Side-chain replacements in a minibinder against a polyketide cyclase family protein

A tryptophan stands out from a helical face of the target, a Pseudonocardiaceae protein of the polyketide cyclase / dehydrase and lipid transport family. A 65-residue minibinder lays its helix along this face and pairs a strand with the edge of the target's sheet. All structures and outcomes described here are computed predictions, not experimental measurements.

Target sequence: MPMPVVPLNAAQANQLFKEFTTWMVHSVPADWEQLFLTFRAVGDYVELTGRVVTVLGTARPWTPPERAVDFFVDLRDSMAKPDEGAWTTVRYHLTHPGGYSAEYDWDGEPDWDHVPPAEFFRQEMERYPRTGEHAEWLRARG

Starting binder: NEDDEGLSPSERRFRRLMKLMREMREARENGTFNPDEYPYDGDDEVTITEVGSILTVTYKFKFDF

On the binder's helix, S10 and F14 meet that tryptophan, W23, while L17 and M21 lie against target F71. Binder L55, V57 and Y59 form backbone hydrogen bonds with target Y104, A102 and Y100. Each design is made from, and compared with, the best one so far, called the reference.

The first design carries E11Y+M21R+Y40S, and predicted affinity falls sharply. Binder E11 and Y40 only graze the target, whereas M21 sits among target L16, F71, D74 and L75. A charge in this largely nonpolar patch is a plausible cause, but the variant cannot be placed reliably.

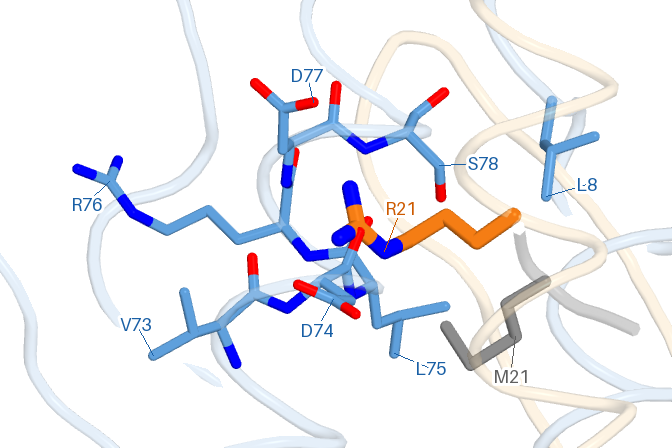
M21R overlaid on the earlier pose near target D74 and L75, with the old side chain gray, the new one orange and target residues blue. Only one of the repeated predictions is pictured each time, with dashes for its possible hydrogen bonds; the text goes by what most predictions agree on, which may be fewer bonds.

With R25M+P39M+F65Y, the modelled interaction gets weaker. Methionine cannot keep the salt bridge from binder R25 to target D77, and tyrosine adds a hydroxyl where F65 meets target V25, W32 and P97. Either could matter, though the new binding geometry is uncertain.

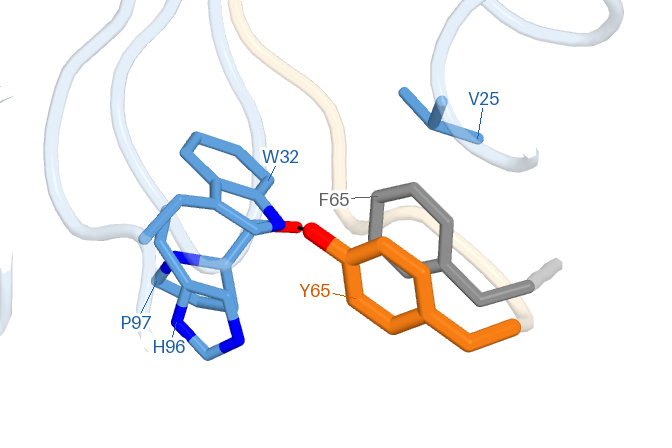
F65Y beside target V25, W32, H96 and P97.

E29V+I54Y+L55K is expected to be a weaker binder. In the reference, binder E29 touches target V5, I54 lies across target E103 and D105, and L55 rests on target Y104. No dependable arrangement emerges for the variant, so the cause stays unresolved.

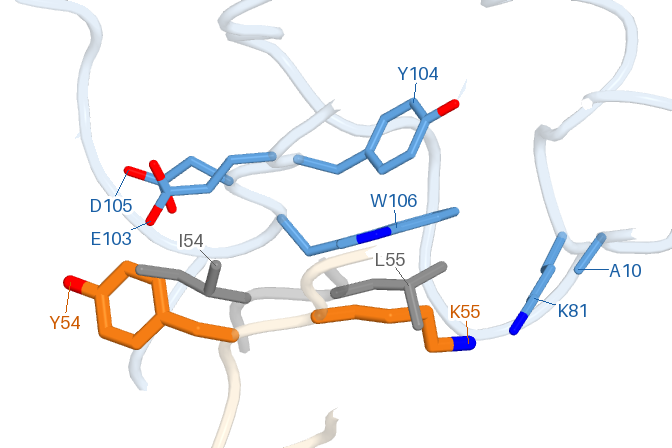
L55K and I54Y near target E103, Y104, D105 and W106.

For R28K+I54Y+Y59L, predicted affinity decreases greatly. Binder R28 normally donates a hydrogen bond to the backbone of target V6, and Y59 spans target N14, K18 and Y100. The shorter side chains at these two positions may lose those interactions, but the model is too uncertain to show it.

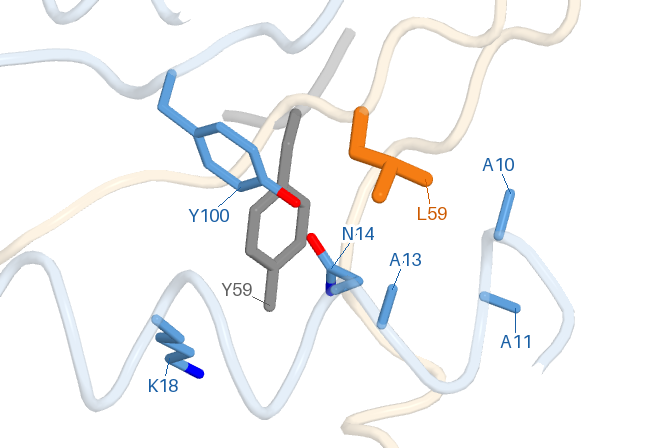
Y59L near target N14, K18 and Y100.

The next design has the single replacement S10N, and predicted affinity rises. Serine already hydrogen-bonds to target W23; asparagine bonds to that residue's backbone and also settles against target W23 and H26. The larger amide probably adds surface contact while remaining a polar partner. This design becomes the reference.

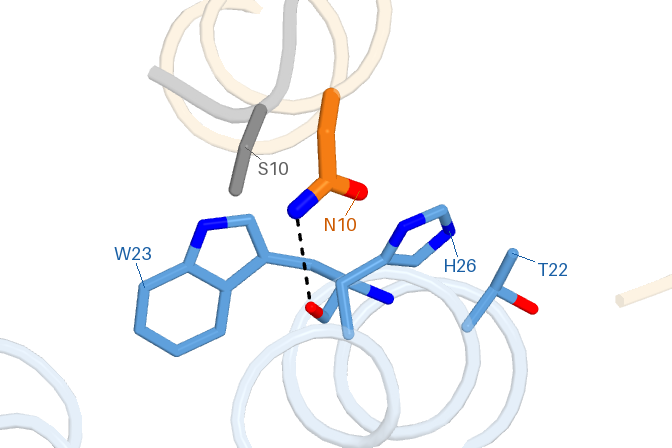
S10N beside target T22, W23 and H26.

F14L+L20M+L55E+F61S leaves predicted affinity about the same. Binder L14 still meets target W23 and R67, M20 engages target L16 more fully, and E55 keeps the strand pairing and hydrogen-bonds to target W106. Binder S61 gives up the ring's contacts with target T21, G99 and Y100. Gains and losses may cancel, and the reference stays.

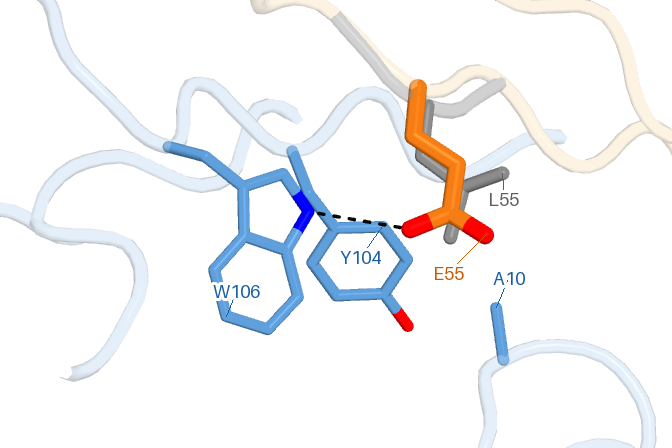
L55E near target A10, Y104 and W106.

With R13L+L17S+F61L, the modelled interaction gets much weaker. Leucine cannot reproduce the salt bridge from binder R13 to target E19, and serine is small and polar for the place L17 fills among target L16, E19, F20 and F71. Both explanations are inferences, since the variant has no trustworthy placement.

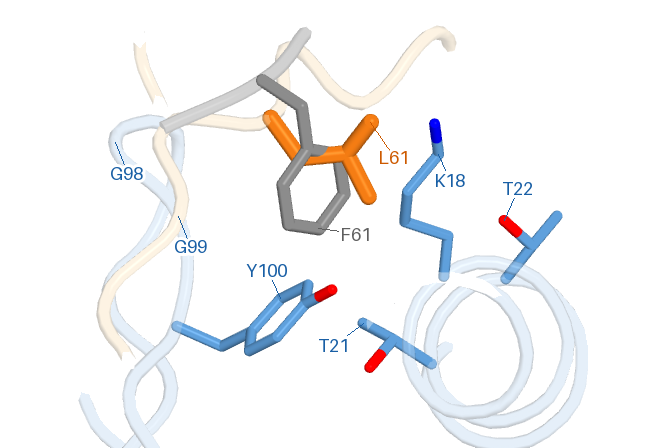
F61L near target T21, G99 and Y100.

F14I+I54V+T56K+Y59I is expected to bind more weakly. Binder K56 gains a salt bridge with target E103, but V54 loses touch with that glutamate, and I59 no longer reaches target K18. Binder I14 keeps the same partners. Reduced coverage along the strand may outweigh the new charge pair.

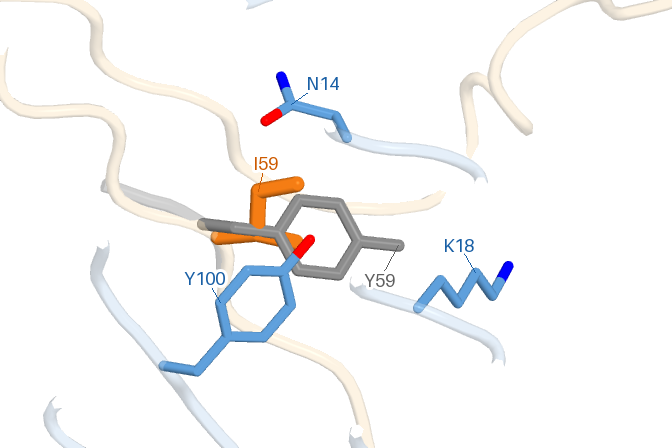
Y59I with target N14, K18 and Y100.

For Y40F+T56I+Y59D, predicted affinity increases. Where tyrosine leaned on target N14 and K18, binder D59 forms a hydrogen bond and a salt bridge, respectively, as suits a carboxylate beside an amide and an amine. Binder residue 40 shifts from target A11 to Q15, and residue 56 remains peripheral. Their contributions cannot be separated, and all three are carried forward.

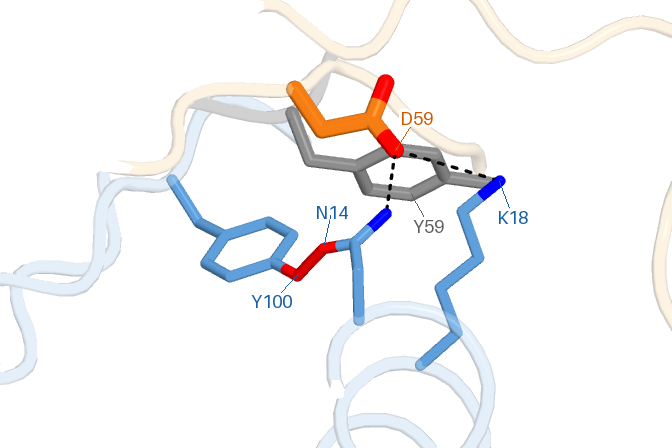
Y59D with target N14, K18 and Y100.

D36A alone makes no appreciable difference to predicted affinity. Neither side chain at this binder loop position has a lasting contact with the target, which fits the outcome. The reference is unchanged.

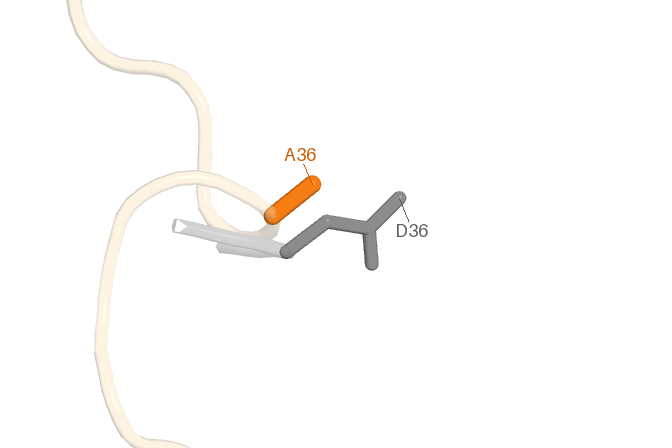
D36A, with no target residue near enough to be drawn.

With N10S+R28W+F61I, predicted affinity falls. Binder S10 loses the hydrogen bond to target H26, and W28 trades target L8 and S78 for V6 and Q12. Binder I61 retains the partners of phenylalanine. The earlier single replacement suggests that returning to serine accounts for part of the loss.

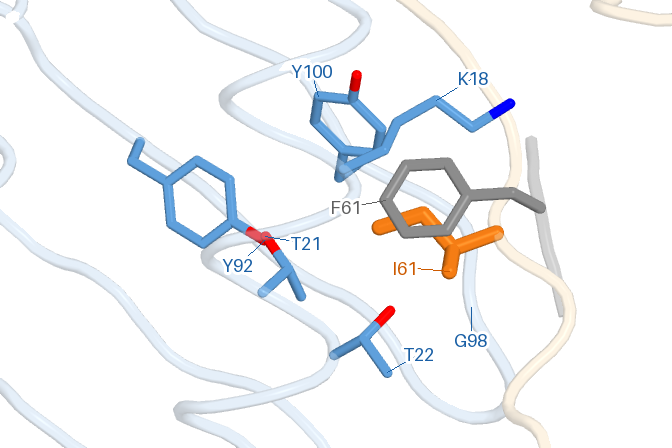
F61I near target K18, T21, G98 and Y100.

F14Y+D59L+F65R gives a weaker modelled interaction. Binder Y14 adds a hydrogen bond to the backbone of target R67, but L59 forfeits the polar links to target N14 and K18. Binder R65 leaves target V25, W32 and H96, a patch that probably suits a phenyl ring better than a charge.

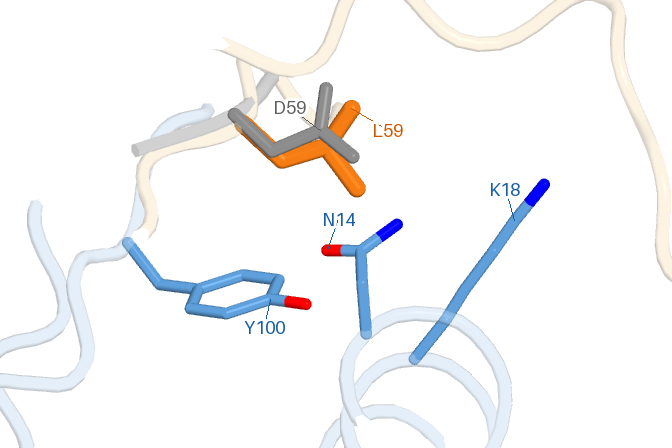
D59L with target N14, K18 and Y100.

In the design with D41T+V57L+F63V, predicted affinity decreases. Binder L57 adds contact with target A10, and residue 41 stays marginal. Binder V63 keeps target V25 and P97 but loses T21, L94 and G98, so valine may be too small for the space the ring fills.

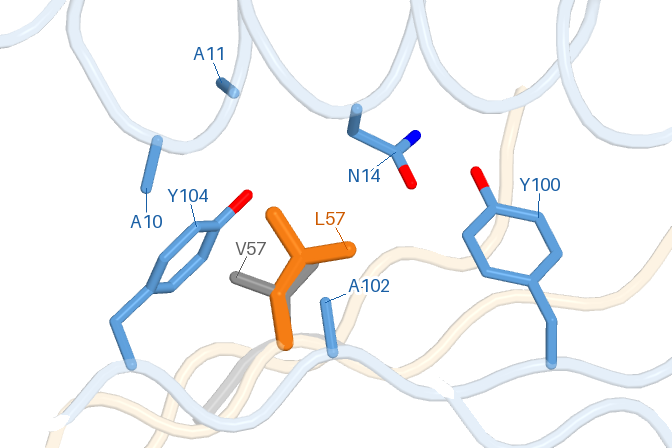
V57L near target A10, N14 and A102.

F40Y+L55R+D59Y is expected to be a far weaker binder. Binder R55 keeps its backbone pairing but loses leucine's contacts with target A10 and Y104, and brings a positive charge near target K81. Repulsion may contribute, alongside the two reversions, which return binder residue 40 to target A11 and remove the salt bridge from residue 59 to target K18.

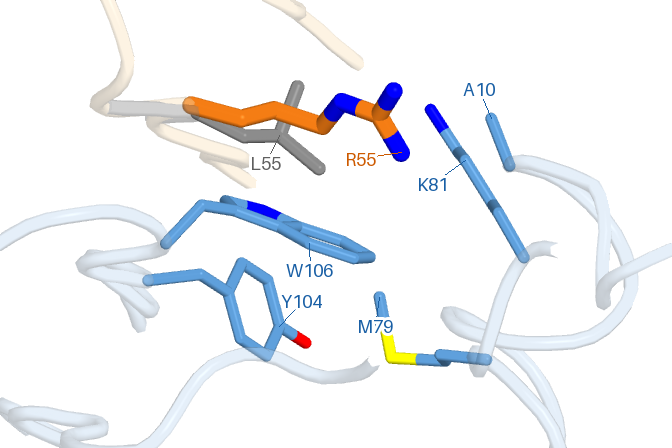
L55R near target A10, K81, Y104 and W106.

With E5A+F14E+T58E+D59Y, the modelled interaction gets stronger. Binder E14 stays against target W23 and forms a salt bridge with target R67, a plausible source of the gain. Binder A5 has no steady partner, E58 eases away from target S101, and Y59 exchanges polar bonds for ring contacts with target N14 and K18. Aspartate at binder position 59 is evidently dispensable in this combination, which becomes the reference.

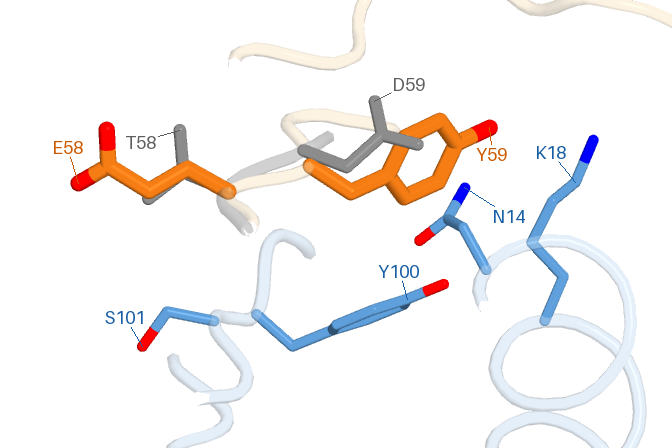
D59Y and T58E with target N14, K18, Y100 and S101.

After the single replacement P35I, predicted affinity falls. Proline in this binder loop nestles against target V6, L8 and Q12, whereas isoleucine reaches only Q12. The rigid ring probably holds the loop in a shape that fits this surface.

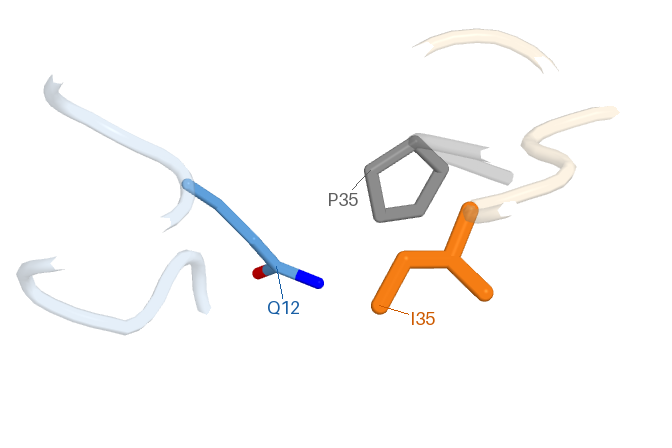
P35I beside target Q12, with the old binder overlaid on the new pose.

For N34D+D36A+V46L, predicted affinity rises. Binder L46 keeps valine's contact with target N14 and extends to target A11. Binder D34 and A36 have little direct contact, although P35 between them gains a backbone hydrogen bond to target Q12. D36A was neutral earlier, so the longer leucine or an adjusted loop is the likelier cause. All three are kept.

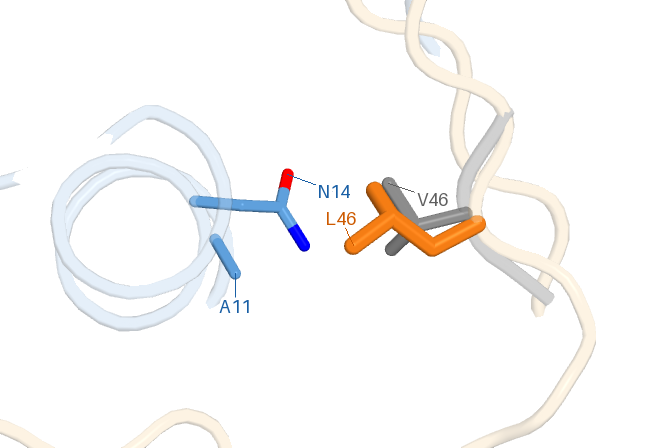
V46L beside target A11 and N14.

This last design is the best overall and is expected to be a far stronger binder than the start. It carries E5A+S10N+F14E+N34D+D36A+Y40F+V46L+T56I+T58E, with position 59 back at tyrosine.

Final binder: NEDDAGLSPNERRERRLMKLMREMREARENGTFDPAEYPFDGDDELTITEVGSILIVEYKFKFDF

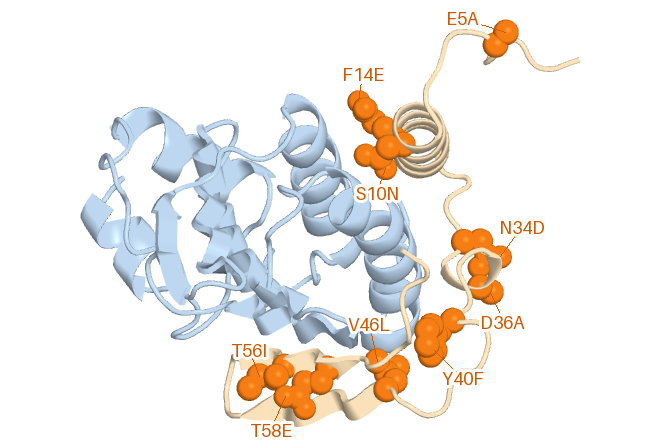
The final complex, with the target pale blue, the binder pale orange and side chains that differ from the start as orange spheres.

The predictions favor a binder helix with nonpolar L17 and M21 against target F71, and asparagine at position 10 beside target W23 and H26. Glutamate suits binder position 14 near target R67, although its salt bridge does not persist in the final model. Proline is preferred at binder position 35, with F40 and L46 covering target A11 and N14. Only the preferences for N10 and P35 rest on single replacements.

Along the target's sheet, the predictions favor backbone pairing through binder residues 53, 55, 57 and 59, with leucine at 55 and either tyrosine or aspartate at 59 to engage target N14 and K18. Phenylalanines at binder positions 63 and 65 cover the patch around target V25. The binder changes to avoid, judging from combined replacements, are charged or small polar residues in the helix's nonpolar center, positive charge at 55 or 65, branched aliphatic side chains at 59 and a small side chain at 63.